User: The target is a bacterial HEAT repeat domain-containing protein: MSNKFLIQALQEHNLPVWDKLHIVLDLAEKKDNEIYPIILDFIEQPEFKRCKGTLIYALENYPPEPLFEKAIDWLIHGEFEVAHGAFNIINKISKLSGDQVDNAYEIIKTFSTNHQNERWRTELLNDVLDMFE

The starting nanobody is: QVQLQESGGGLVQAGGSLRLSCAASGTTVSTNDTGWYRQAPGKEREFVATITSSGSTDYADSVKGRFTISRDNAKNTVYLQMNSLKPEDTAVYYCAVLLNGGLVREYWGQGTQVTVSS

Co-folded model of the target and the binder:
Amino acid sequence: MSNKFLIQALQEHNLPVWDKLHIVLDLAEKKDNEIYPIILDFIEQPEFKRCKGTLIYALENYPPEPLFEKAIDWLIHGEFEVAHGAFNIINKISKLSGDQVDNAYEIIKTFSTNHQNERWRTELLNDVLDMFE
Amino acid sequence: QVQLQESGGGLVQAGGSLRLSCAASGTTVSTNDTGWYRQAPGKEREFVATITSSGSTDYADSVKGRFTISRDNAKNTVYLQMNSLKPEDTAVYYCAVLLNGGLVREYWGQGTQVTVSS
Repeated sequence: MSNKFLIQALQEHNLPVWDKLHIVLDLAEKKDNEIYPIILDFIEQPEFKRCKGTLIYALENYPPEPLFEKAIDWLIHGEFEVAHGAFNIINKISKLSGDQVDNAYEIIKTFSTNHQNERWRTELLNDVLDMFE
Repeated sequence: QVQLQESGGGLVQAGGSLRLSCAASGTTVSTNDTGWYRQAPGKEREFVATITSSGSTDYADSVKGRFTISRDNAKNTVYLQMNSLKPEDTAVYYCAVLLNGGLVREYWGQGTQVTVSS
């Protein structure tokens, strides 16, 4: 079955969530360019609220740099699996603009100052800050 | 905050010379890789010259023998001496600093215009 046919099937209302996830994971493993924006859209939909970790895992098949700002948001606000998936994306990045890093540093520090976090999130945020030195 | 300020651009006749300066603050040029890039109207930004923390230099083929990158560590400043200028050297010239670590961070100046008239 062609990738284009599978993508068309994703846009039909009658597919169960699990069937959509299987199509997403299969196409992402093949690094399909048309599925990429669909994955980003699904992450924001309430239908996939409990499946964000799986969708972020699918994004690991794609270049991490364009995802940096989204990954910072997921790191801070996501539940355990989402935040750790975001860390995996960030950890693959080798080079960014200094302005991107400075902005992310400020966002994380501001969040940490204004919120009481669970130990696992505090440790994760500190690991990312250490990457920024 | 890392800040880079270019200066020394302007209008010059073909065959002339200009010296660009990149003054850095918030970082030191002696411990980081610094370079010059340029962007002509309607073109992508292209590499011109680099000087590493160890002092090694490299140049784009189009400028070899005409341009020289150097630095003054006491002034925290990197220079680009541009000789035998050609109309095709017309561009906005940008200074960039690469801060090394687990993640490489790249900082850019605002640019200085160089216009070479024929």

How does it sit?

Expert: It binds in the model through CDR3. Numbering each chain sequentially, binder Leu103 nestles against target residues 93–96 and Phe132. Binder Val104 and Glu106 form backbone hydrogen bonds along the target's 94–98 stretch, and Glu106 makes a salt bridge with target Lys95. Binder Arg105 and Tyr107 hydrogen-bond to the target's Phe132 backbone and Asp102, respectively. All structures and outcomes here are computed, not measured.

User: Is Leu103→Val/Val104→Glu/Arg105→Asn harmful or helpful?

Expert: Harmful, by prediction, so the start remains the working design. No reliable pose emerges. Shortening two contacting side chains while charging a third may cost too much, but their effects are inseparable.

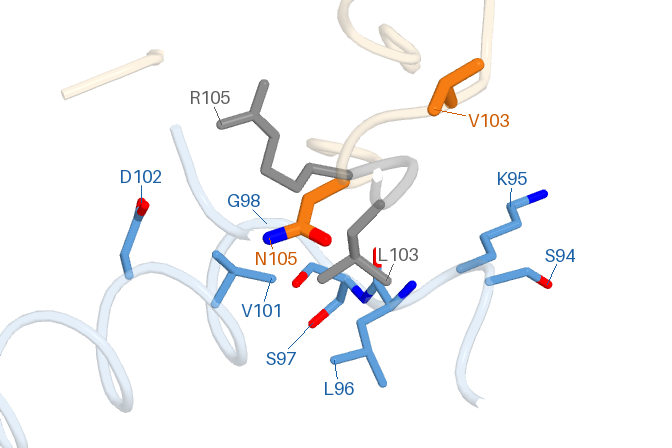
Arg105→Asn and Leu103→Val (old gray, new orange), overlaid on the earlier pose near target Lys95, Leu96 and Val101 (blue). In every panel, a dashed line is a polar contact in that particular model; some don't hold up in repeat predictions, and the text doesn't count them.

User: Is Asn100→His/Glu106→Asp/Tyr107→Gln likely to strengthen binding?

Expert: No, it is predicted to weaken it. Placement is uncertain. Asn100 only grazes the target, so disturbing the other two residues' bonds to target Lys95 and Asp102 seems the likelier cause.

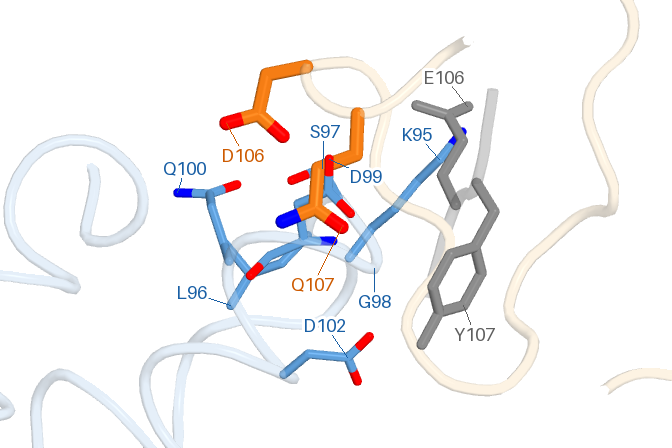
Glu106→Asp and Tyr107→Gln, overlaid on the earlier pose near target Lys95 and Asp102.

User: With only Gly102→Arg, would binding stay the same?

Expert: No, predicted binding increases, and this becomes the working design. Glycine merely brushes target Glu133. Arginine hydrogen-bonds to target Asn91 and rests against Met131, apparently profiting from a long stem and polar tip.

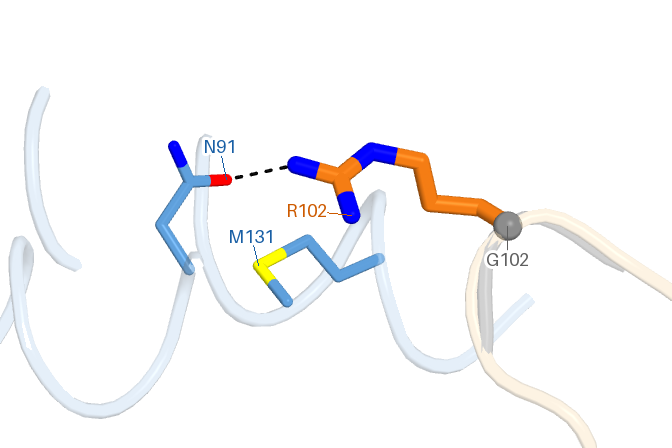
Gly102→Arg with target Asn91 and Met131.

User: Does Leu98→Tyr/Arg105→Tyr/Tyr107→Glu help or harm?

Expert: It harms the modelled complex. Tyr105 preserves arginine's contacts, but Tyr98 has no stable partner, and Glu107 puts negative charge beside target Asp102. Binder Glu106 also loses its hold on target Lys95 and Leu96. Repulsion plausibly contributes.

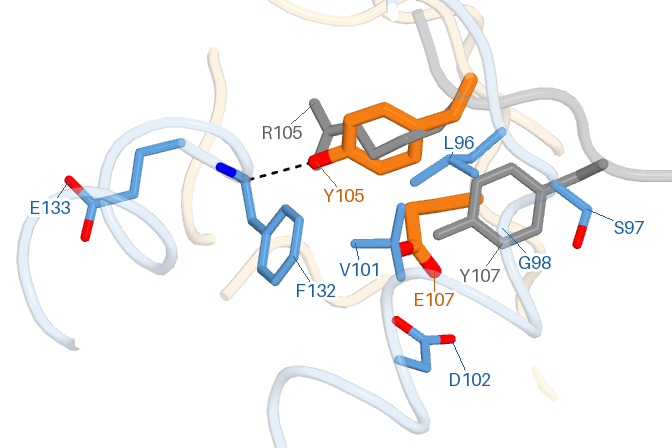
Arg105→Tyr and Tyr107→Glu with target Val101, Asp102 and Phe132.

User: Should Leu98→Asn strengthen binding?

Expert: Yes, predicted binding improves, and the swap is kept. Both side chains only skim target Lys95, so the contacts don't explain the gain.

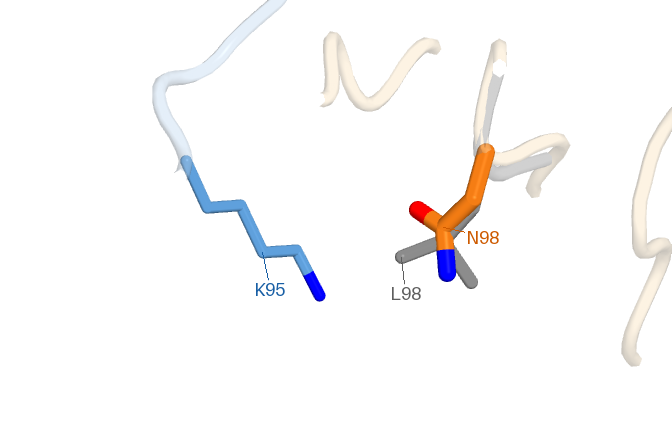
Leu98→Asn with target Lys95.

User: Would Arg105→Thr alone leave binding unchanged?

Expert: No, predicted binding falls sharply. Threonine still touches target Val101 but loses the hydrogen bond to the Phe132 backbone, presumably because it is too short to reach.

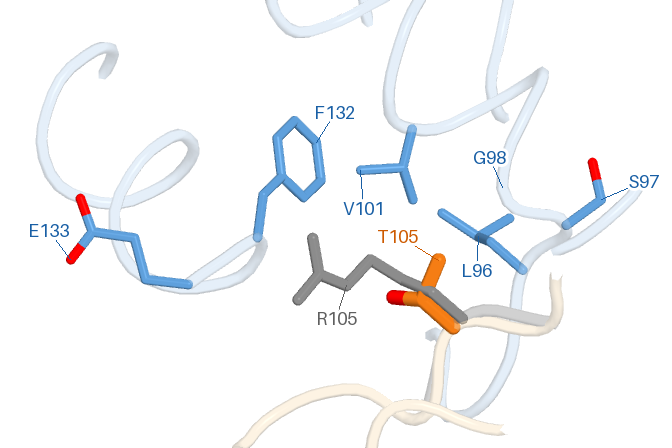
Arg105→Thr with target Val101 and Phe132.

User: Is Thr52→Leu/Leu99→Val/Arg105→Lys helpful or harmful?

Expert: Helpful, in the model, and all three join the working design. Lysine keeps arginine's contacts with target Val101 and Phe132, while binder Leu103 gains contact with Val101. Positions 52, in CDR2, and 99 have no steady target partner before or after. No single swap can take the credit.

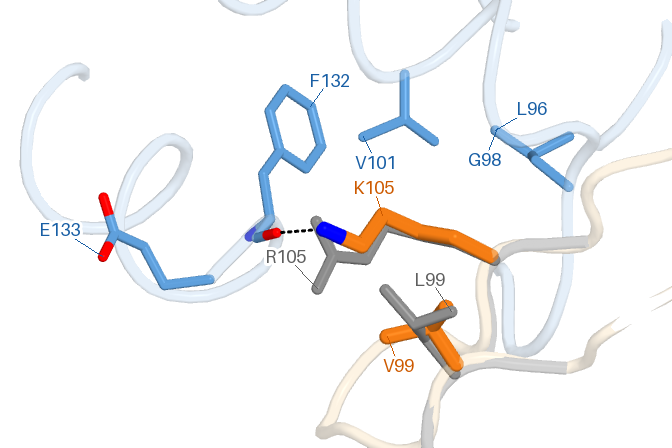
Arg105→Lys and Leu99→Val with target Val101 and Phe132.

User: Is Glu106→Lys likely to tighten binding?

Expert: No, it is predicted to weaken it greatly, leaving no dependable pose. The salt-bridge partner of target Lys95 becomes another positive charge, probably turning attraction into repulsion.

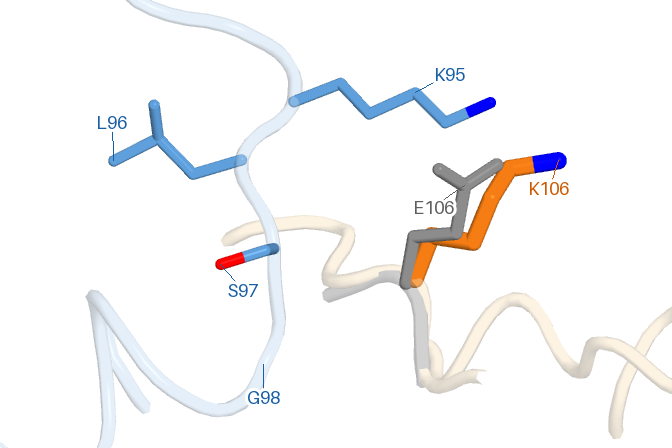
Glu106→Lys, overlaid on the earlier pose near target Lys95 and Leu96.

User: If Glu106→Thr were the only difference, would binding hold steady?

Expert: No, computed binding decreases. The backbone bonds to target Leu96 and Gly98 survive, but the packing and salt bridge with Lys95 vanish. A neutral residue costs less than lysine, consistent with charge mattering here.

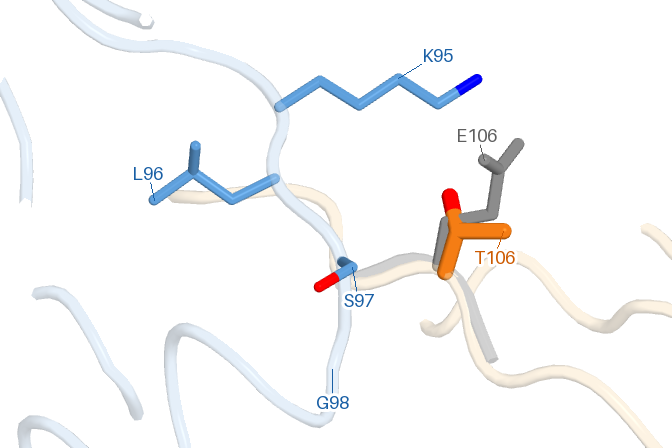
Glu106→Thr with target Lys95, Leu96 and Gly98.

User: Does Asn98→Tyr/Arg102→Tyr/Tyr107→Asn harm or help?

Expert: It is predicted to do severe harm. The binder cannot be placed confidently. This round replaces the hydrogen-bond partners of target Asn91 and Asp102 and undoes the earlier Asn98 swap; any of these could contribute.

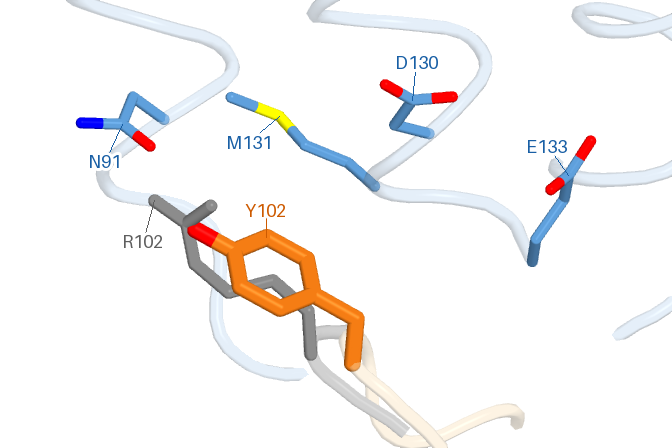
Arg102→Tyr with target Asn91 and Met131.

User: Would Asn98→Asp/Val104→Ile/Lys105→Phe strengthen binding?

Expert: No, expected binding is much weaker, with no trustworthy pose. Isoleucine is a conservative change, but phenylalanine's side chain cannot donate a hydrogen bond to the target's Phe132 backbone. That is a plausible cause, though not an isolated one.

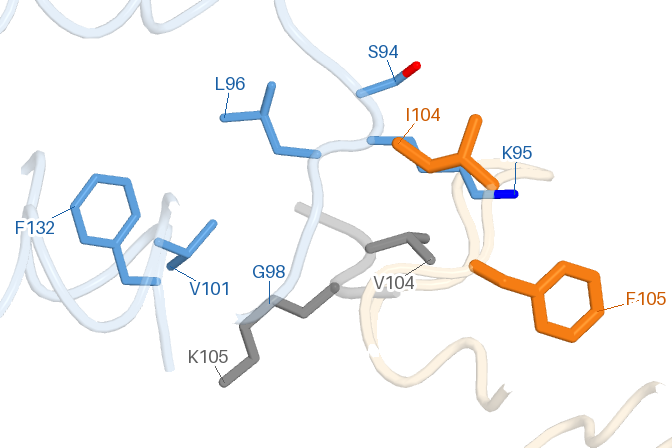
Lys105→Phe and Val104→Ile, overlaid on the earlier pose near target Lys95, Val101 and Phe132.

User: Would binding stay the same with Asn98→Leu/Leu103→Asp/Tyr107→Trp?

Expert: No, it drops steeply in the prediction, and the pose is unresolved. Leu103 sits among the target's oily Ile93, Leu96, Val101 and Phe132, where burying a charge should be costly. The other swaps may add to the loss.

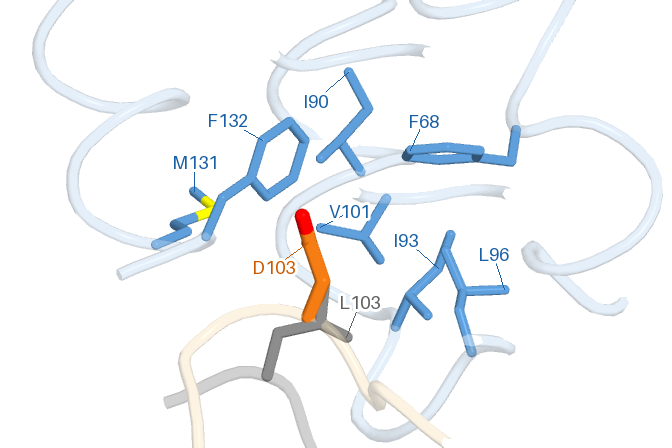
Leu103→Asp, overlaid on the earlier pose near target Ile93, Leu96, Val101 and Phe132.

User: Is Gly101→Asn/Leu103→Tyr/Val104→Ile harmful or helpful?

Expert: Very harmful, as modelled, despite new hydrogen bonds. Asn101 bonds to the backbone of target Glu133, Tyr103 to those of Ile90 and Met131, and Ile104 keeps valine's contacts. However, position 103 no longer touches target Ser94, Lys95 or Leu96. The larger ring may fit poorly, or the loop may need glycine's flexibility.

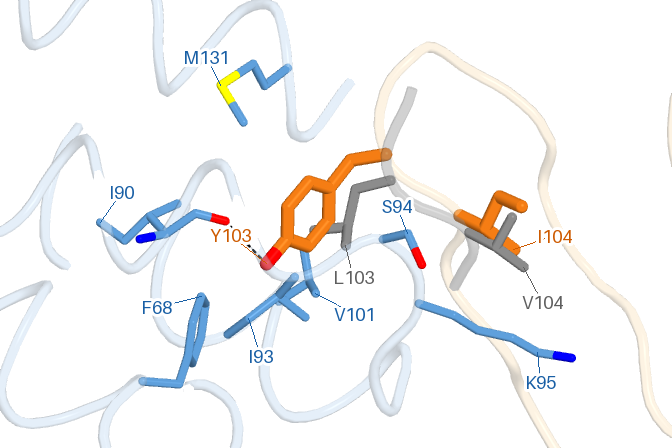
Leu103→Tyr and Val104→Ile with target Ile90, Ile93, Lys95 and Met131.

User: Is Glu106→Asp by itself likely to strengthen binding?

Expert: No, the prediction is weaker. Aspartate keeps the backbone bonds and still touches target Lys95, but the salt bridge is gone. Being one carbon shorter, it apparently cannot position its charge as glutamate does.

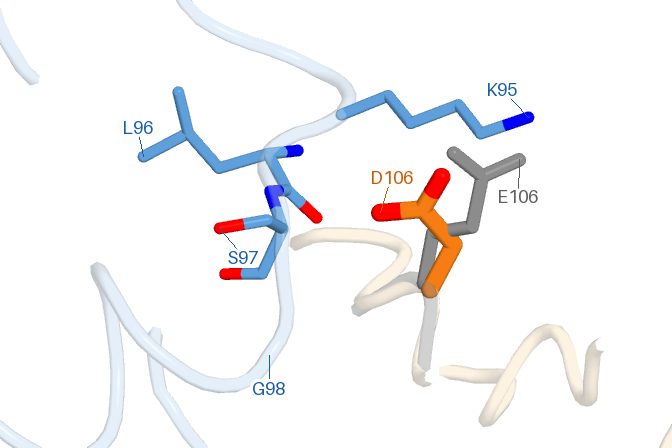
Glu106→Asp with target Lys95, Leu96 and Gly98.

User: Would Arg102→Lys/Leu103→Gly/Tyr107→Leu leave binding as it is?

Expert: No, predicted binding declines greatly, and no convincing pose remains. Glycine removes the side chain filling the target's hydrophobic patch, and leucine cannot replace tyrosine's bond to target Asp102. Both could matter; lysine's own effect is unknown.

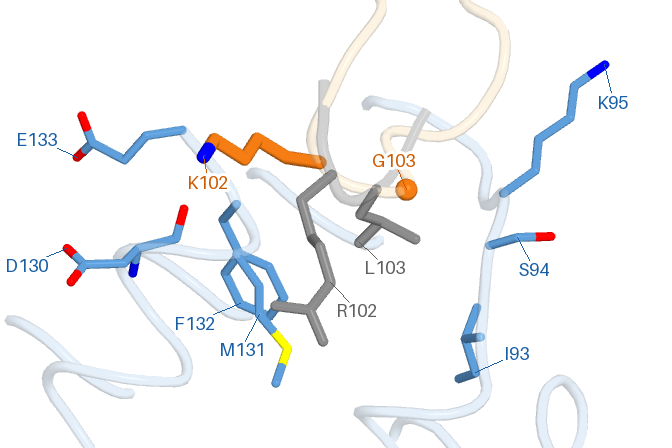
Leu103→Gly and Arg102→Lys, overlaid on the earlier pose near target Ile93, Met131 and Phe132.

User: Does Asn98→Phe/Gly101→Thr/Tyr107→Arg help or harm?

Expert: It harms the predicted complex badly. Arginine could in principle pair with target Asp102, but no firm pose supports that. Losing the tyrosine ring or enlarging two lightly contacting loop residues might be responsible.

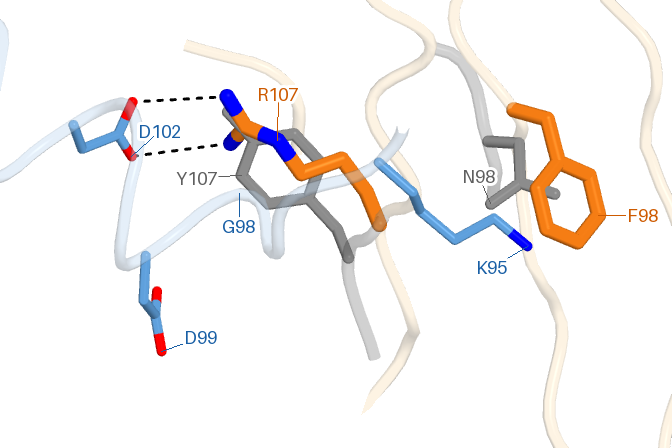
Tyr107→Arg and Asn98→Phe with target Lys95 and Asp102.

User: Is Val104→Trp likely to improve binding?

Expert: No, modelled binding weakens. Tryptophan retains the backbone bonds to target Ser94 and Leu96 and the packing on Lys95, and binder Asn98 even gains a hydrogen bond to Lys95. The contacts don't account for the loss.

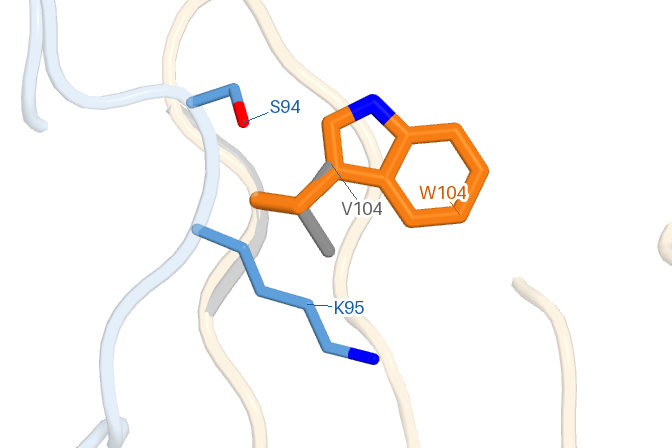
Val104→Trp with target Ser94 and Lys95.

User: Which design comes out best overall?

Expert: The one carrying Thr52→Leu/Leu98→Asn/Leu99→Val/Gly102→Arg/Arg105→Lys. It is predicted to bind far better than the start, with moderate confidence in its interface.

Its sequence is: QVQLQESGGGLVQAGGSLRLSCAASGTTVSTNDTGWYRQAPGKEREFVATILSSGSTDYADSVKGRFTISRDNAKNTVYLQMNSLKPEDTAVYYCAVNVNGRLVKEYWGQGTQVTVSS

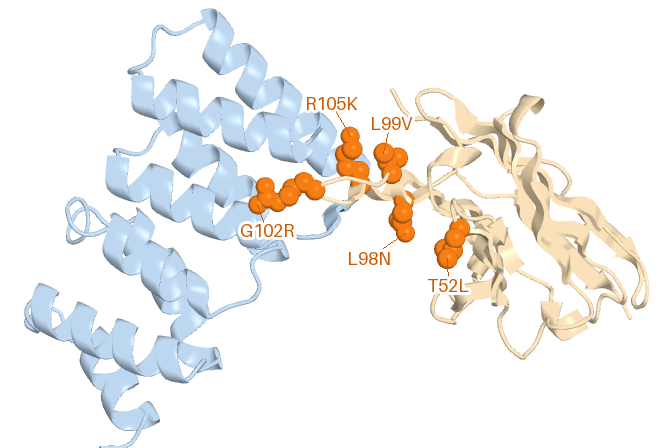
The whole final complex, target pale blue and binder pale orange, with changed side chains as orange spheres.

User: What does this target want from a binder?

Expert: The predictions favor an interface carried by CDR3 positions 102–107, with backbone pairing along the target's 94–98 stretch. They favor arginine at 102 to reach target Asn91 and Met131, leucine at 103 for the hydrophobic patch, and compact valine at 104. Position 105 suits a long hydrogen-bond donor, lysine or arginine, for the target's Phe132 backbone. Position 106 needs glutamate's charge and length for target Lys95. Tyrosine at 107 serves target Asp102, though it is never swapped alone. At the edge, asparagine beats leucine at 98.

They argue against shortening 105 or 106, reversing the charge at 106, and tryptophan at 104. Less certainly, since these come from combined swaps, they disfavor an acid facing target Asp102 and a charged, smaller or bulkier residue at 103.